Minibinder design against a molybdopterin synthase sulfur carrier subunit

The binder covers a largely hydrophobic surface on the molybdopterin synthase sulfur carrier subunit from Planctomycetia. The patch spans several strands, their neighbouring loops and the C-terminal tail, with charged helix residues at one edge.

Target sequence: MTGSGTVTVLFFAAARDAAGTAQLQLPVPEKVTLAQIQQQVLRHAGGLQPLQSLLLWAVNNQYALPATTVQPGDTVACFPPVSGG

The starting design is a 69-residue minibinder with three helices: SEEALRETVEYLAGAPPDLALRMLRSMAEHGRARDARLIAERYLREVRDLPPRNRREVEALVERYRHAQ

Every structure and outcome here comes from computational prediction, and none from an assay. Each round mutates the current lead, the best design so far. Mutated positions always belong to the binder, and the residues they touch belong to the target.

Round 1 changes serine 26 to glutamine in helix 2, where the serine rests against the target's Tyr63. With glutamine installed, the binder is predicted to be about equivalent, so the starting design stays. Glutamine meets the same ring, and its longer polar side chain apparently finds nothing more to use.

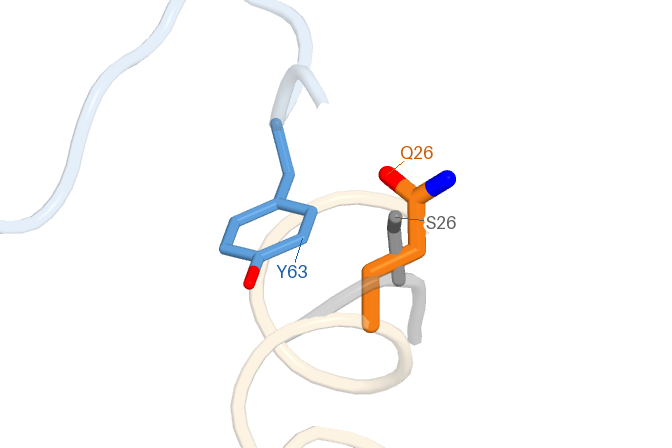
Serine 26 to glutamine beside the target's Tyr63, with the old side chain gray, the new one orange and target residues blue. Throughout, dashed lines are the polar contacts of just the one model drawn; only those that persist from model to model count as bonds in the text.

Round 2 changes tyrosine 11 to phenylalanine in helix 1. The tyrosine lies among the target's Phe12, Ala58, Asn61, Ala77 and Phe79, and hydrogen bonds to Asn61's backbone and side chain. Against the current lead, the variant loses heavily on predicted affinity. It cannot be placed reliably on the target. Only the hydroxyl is missing, which suggests that its hydrogen bonding anchors the ring.

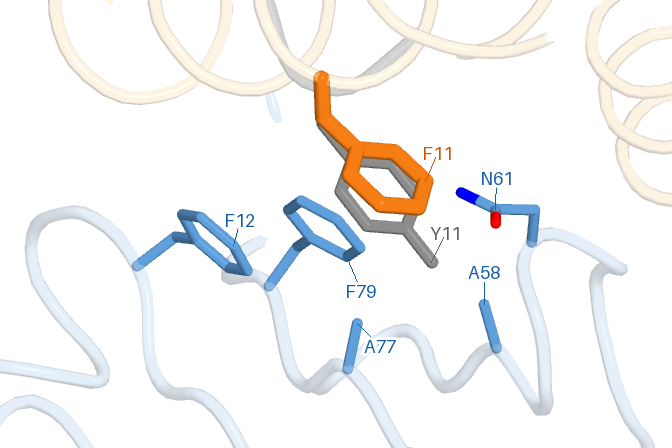
Tyrosine 11 to phenylalanine, overlaid on the lead's pose, with the target's Phe12, Ala58, Asn61, Ala77 and Phe79.

Round 3 changes methionine 27 to tyrosine, at a helix 2 position that touches the target's Tyr63. One would expect this variant to bind more weakly than the current lead. Its placement is uncertain, but a rigid ring may fit poorly where flexible methionine can adapt.

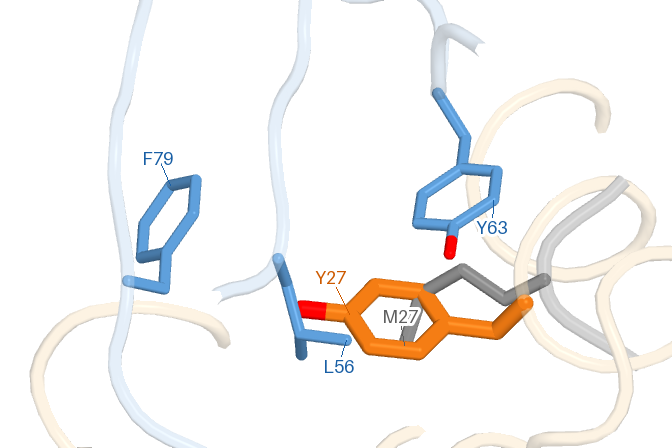
Methionine 27 to tyrosine, overlaid on the lead's pose, with the target's Leu56, Tyr63 and Phe79.

Round 4 changes alanine 4 to tyrosine in helix 1, where the methyl group meets the target's Val82. With tyrosine installed, the binder is predicted to be far inferior. No dependable binding arrangement emerges, plausibly because the helix lies too close to the target's tail to admit a ring.

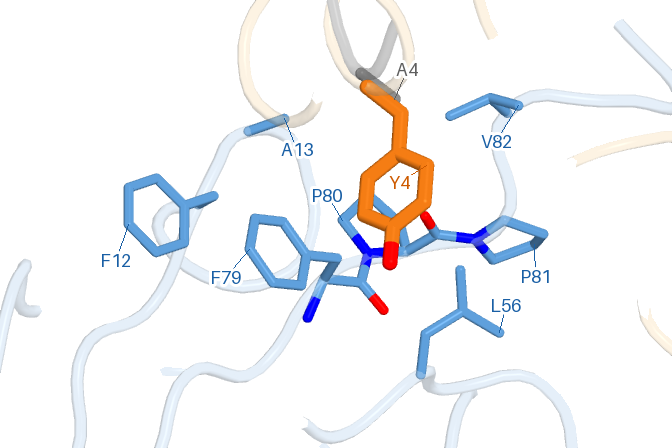
Alanine 4 to tyrosine, overlaid on the lead's pose, with the target's Phe12, Ala13, Phe79, Pro80, Pro81 and Val82.

Round 5 changes leucine 5 to lysine, one step along helix 1 and also against the target's Val82. The variant loses to the current lead by a wide margin on computed affinity. The complex is poorly defined, and the likely cost is putting a charge where leucine covered a nonpolar side chain.

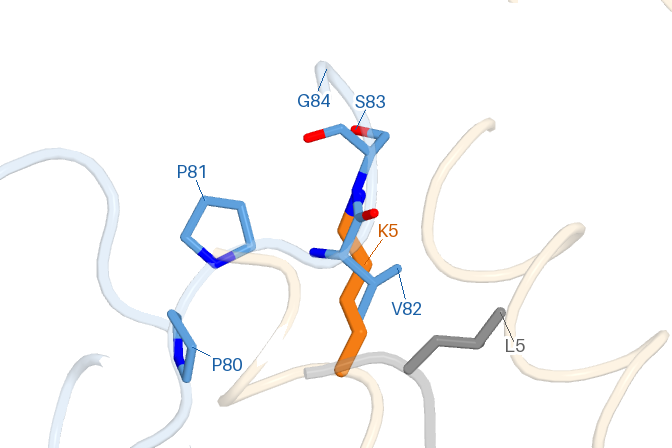
Leucine 5 to lysine, overlaid on the lead's pose, with the target's Pro80 through Gly84.

Round 6 changes methionine 23 to phenylalanine in helix 2, where methionine touches the target's Ala58 and Tyr63. One would expect this variant to bind much more tightly, and it becomes the current lead. The ring keeps those neighbours and adds Gln62, while the binder's Leu19 reaches Asn61 and its Met27 reaches Leu56. A broad aromatic face probably fills this site more completely.

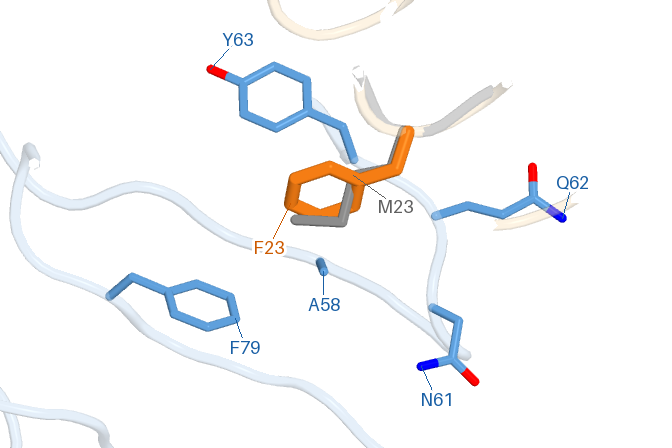
Methionine 23 to phenylalanine, with the target's Ala58, Asn61, Gln62, Tyr63 and Phe79.

Round 7 changes glutamate 7 to arginine in helix 1. The glutamate touches the target's Phe12 and Ala13, hydrogen bonds to the Ala13 backbone and forms a salt bridge with Arg16. With arginine installed, the binder is predicted to be much poorer. Its position on the target is unresolved, as might follow from replacing an attraction to Arg16 with repulsion.

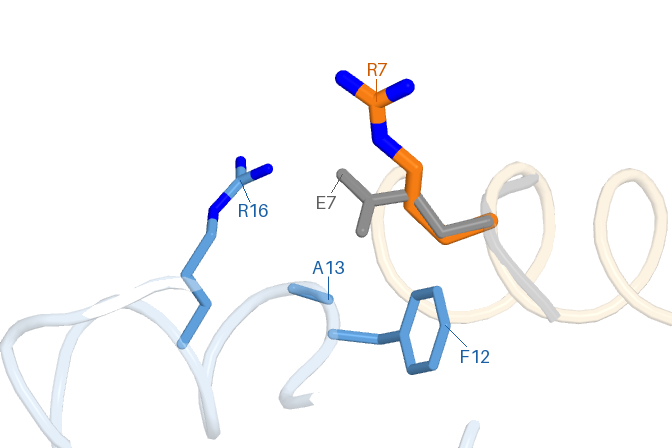
Glutamate 7 to arginine, with the target's Phe12, Ala13 and Arg16.

Round 8 changes threonine 8 to alanine, alanine 15 to isoleucine and leucine 19 to valine. Thr8 in helix 1 touches the target's Phe79, while Ala15 in the following loop and Leu19 in helix 2 both touch Asn61. Against the current lead, the variant wins on predicted affinity, and all three mutations are carried forward.

Ala8 only grazes Phe79 and Val82, while Ile15 and Val19 stay against Asn61, now joined by the binder's Phe23. The binder's Tyr11 loses its Ala58 contact and its hydrogen bond to the Asn61 backbone, but keeps the one to the side chain. Repacking around Asn61 may help, though no single mutation can be credited.

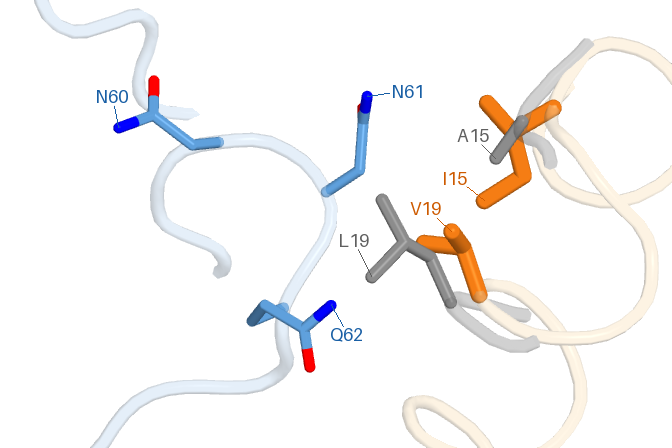
Leucine 19 to valine and alanine 15 to isoleucine, with the target's Asn60, Asn61 and Gln62.

Round 9 changes glutamate 7 to leucine, at the position bonded to the target's Ala13 backbone and Arg16. One would expect this variant to bind far more weakly than the current lead. Leucine still touches Ala13 but makes neither polar interaction, and the binder's Glu3 also loses its bridge to Arg16. Avoiding a positive charge here appears insufficient.

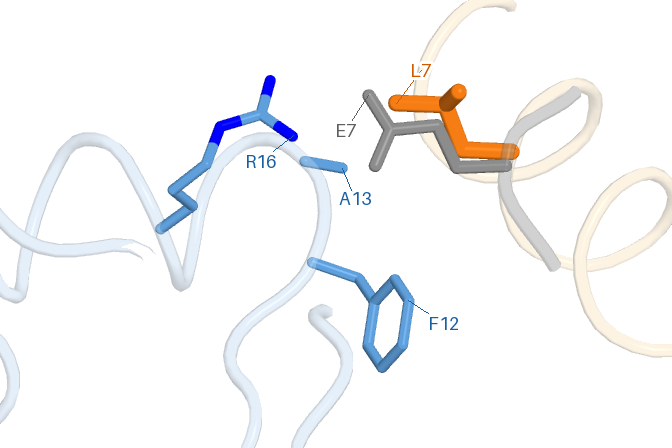
Glutamate 7 to leucine, with the target's Phe12, Ala13 and Arg16.

Round 10 changes serine 26 to alanine, opposite the target's Tyr63. With alanine installed, the binder is predicted to be superior, and it takes over as the current lead. The contacts are unchanged and do not explain the gain. A small, nonpolar, helix-favoring residue may suit the ring better than either polar serine or glutamine.

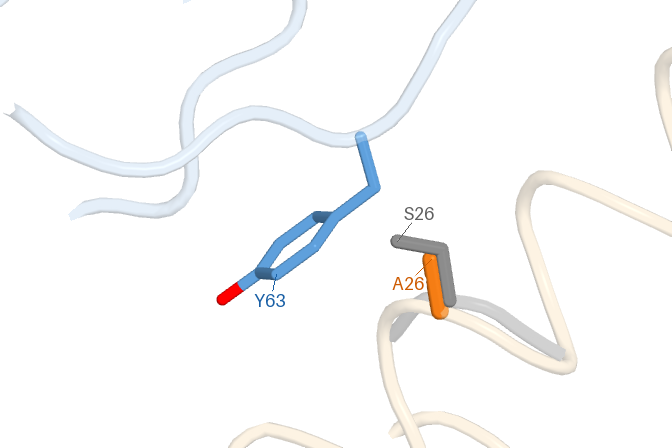
Serine 26 to alanine, with the target's Tyr63.

Round 11 changes leucine 38 to valine in helix 3, where leucine lies against the target's Val82 and Ser83. The variant roughly ties with the current lead on modelled affinity and is not adopted. Valine just brushes Ser83, so leucine's extra reach seems to contribute little.

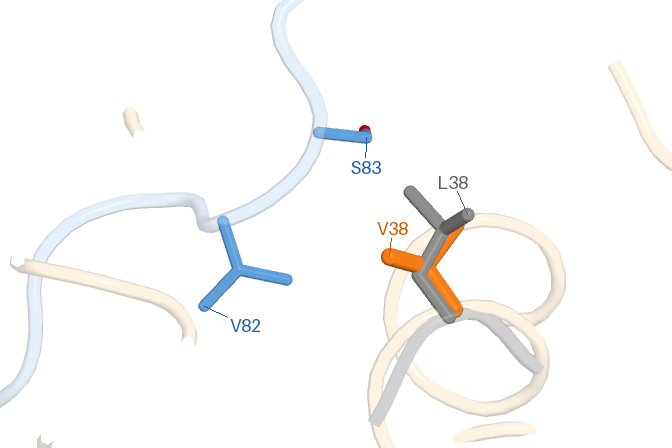
Leucine 38 to valine, with the target's Val82 and Ser83.

Round 12 changes aspartate 35 to asparagine in helix 3. The aspartate touches the target's Val82 and hydrogen bonds to the backbone of Val82 and Ser83, as well as the Ser83 side chain. One would expect the variant to bind about as tightly as the current lead, which stays. Asparagine loses the side-chain bond but retains those to the backbone, suggesting that the charge is dispensable.

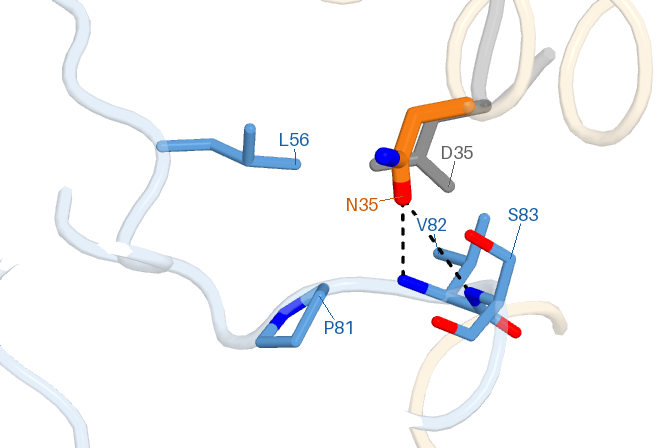
Aspartate 35 to asparagine, with the target's Leu56, Pro81, Val82 and Ser83.

Round 13 changes glutamate 7 to methionine, again at the partner of the target's Ala13 and Arg16. With methionine installed, the binder is predicted to be far inferior. The new side chain lies against Phe12 and Ala13, but nonpolar contact apparently cannot replace the carboxylate's hydrogen bond and salt bridge.

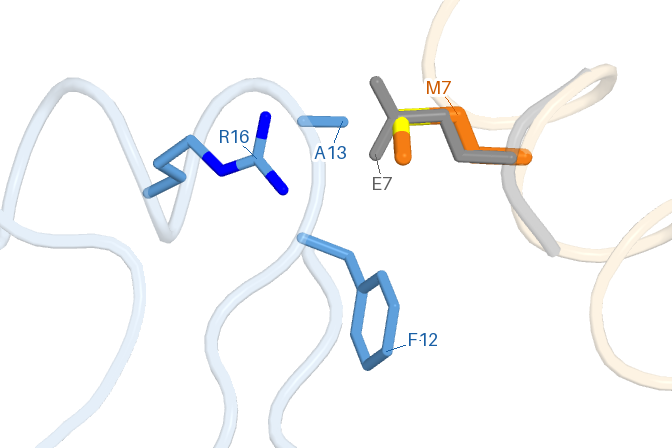
Glutamate 7 to methionine, with the target's Phe12, Ala13 and Arg16.

Round 14 changes arginine 34 to tyrosine, at a helix 3 position touching the target's Ser83. Against the current lead, the variant is about level on predicted affinity, so arginine remains. Tyrosine makes the same contact, which seems not to depend on charge.

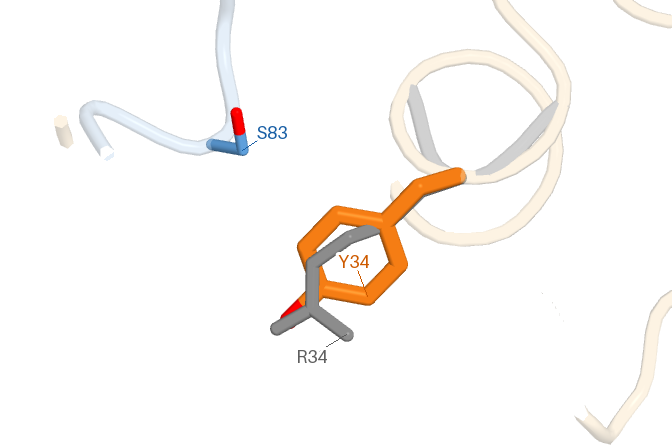
Arginine 34 to tyrosine, with the target's Ser83.

Round 15 changes isoleucine 39 to leucine in helix 3, where isoleucine meets the target's Val82. One would expect much the same binding strength, and the current lead is kept. Leucine has no consistent target contact, and the binder's Leu38 also loses Val82, while its Ala8 settles against Phe79. These helix 3 contacts are probably minor, or their loss is offset.

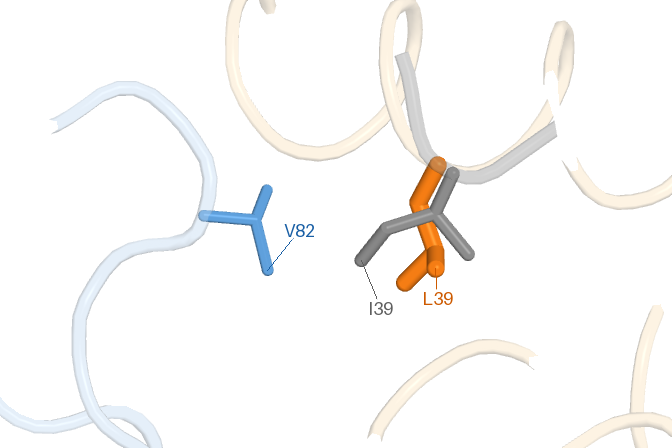
Isoleucine 39 to leucine, with the target's Val82.

Round 16 changes alanine 4 to arginine, beside the target's Val82. With arginine installed, the binder is predicted to be much worse. Arginine touches Pro80 and Val82 and hydrogen bonds to the Pro81 backbone. However, the binder's Glu3 loses Ala13, its Tyr11 loses Ala77 and its Leu38 loses Val82. As with tyrosine here, bulk probably disturbs the seating of helix 1.

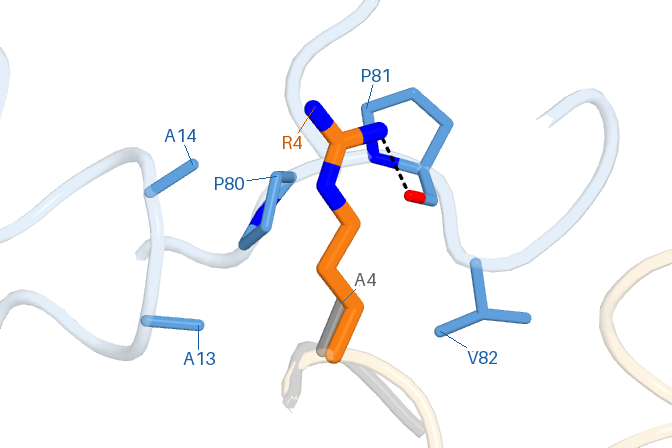
Alanine 4 to arginine, with the target's Ala13, Ala14, Pro80, Pro81 and Val82.

Round 17 changes arginine 34 to methionine, next to the target's Ser83. The variant essentially ties on computed affinity and does not replace the current lead. Methionine touches Ser83 just as arginine and tyrosine do, suggesting a tolerant edge position.

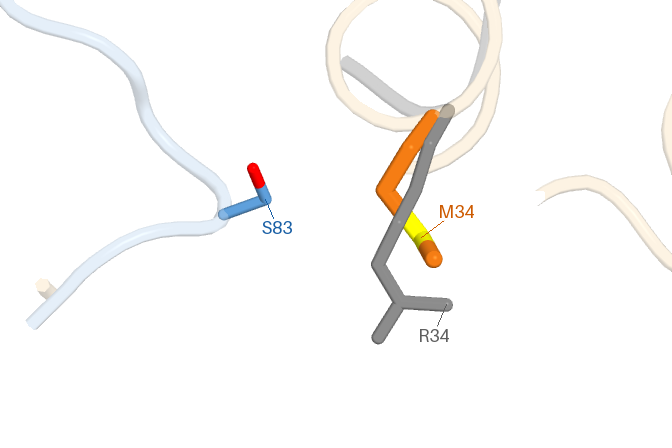
Arginine 34 to methionine, with the target's Ser83.

Round 18 changes glutamate 7 to aspartate, phenylalanine 23 to leucine and histidine 30 to methionine. Glu7 bonds to the target's Ala13 and Arg16, Phe23 touches Ala58 and Asn61 through Tyr63, and His30, in the loop after helix 2, touches Leu65. One would expect this variant to bind far more weakly than the current lead. It yields no trustworthy complex. A shorter acid or the missing ring could be responsible, but the three effects cannot be separated.

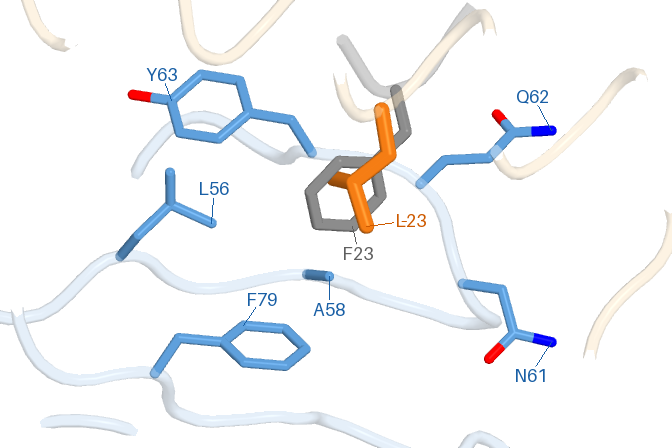
Phenylalanine 23 to leucine, with the target's Leu56, Ala58, Asn61, Gln62, Tyr63 and Phe79.

The best design overall is the lead from round 10, carrying Ala8, Ile15, Val19, Phe23 and Ala26. Its modelled interface is confident, and it is predicted to bind far better than the starting design.

Final sequence: SEEALREAVEYLAGIPPDVALRFLRAMAEHGRARDARLIAERYLREVRDLPPRNRREVEALVERYRHAQ

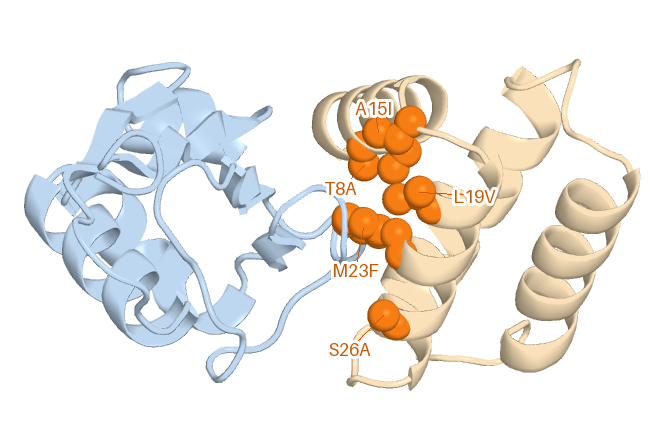
The final complex, with the target pale blue, the binder pale orange and side chains that differ from the start as orange spheres.

On this target, the predictions favor a close nonpolar fit held by specific polar anchors. Binder position 7 wants glutamate, facing the target's Arg16 and Ala13 backbone, and position 11 wants tyrosine, with its hydroxyl available to Asn61. Against the target's Val82, they favor a small residue at position 4 and a hydrophobic one at position 5. Around the target's Tyr63, they favor phenylalanine at 23, alanine at 26 and methionine over tyrosine at 27. Ala8, Ile15 and Val19 are supported only as a set.

Helix 3 appears more forgiving, accepting varied side chains at 34 and conservative changes at 35, 38 and 39. The changes to avoid are bulk at 4, lysine at 5, a positive or nonpolar residue at 7, and loss of the hydroxyl at 11.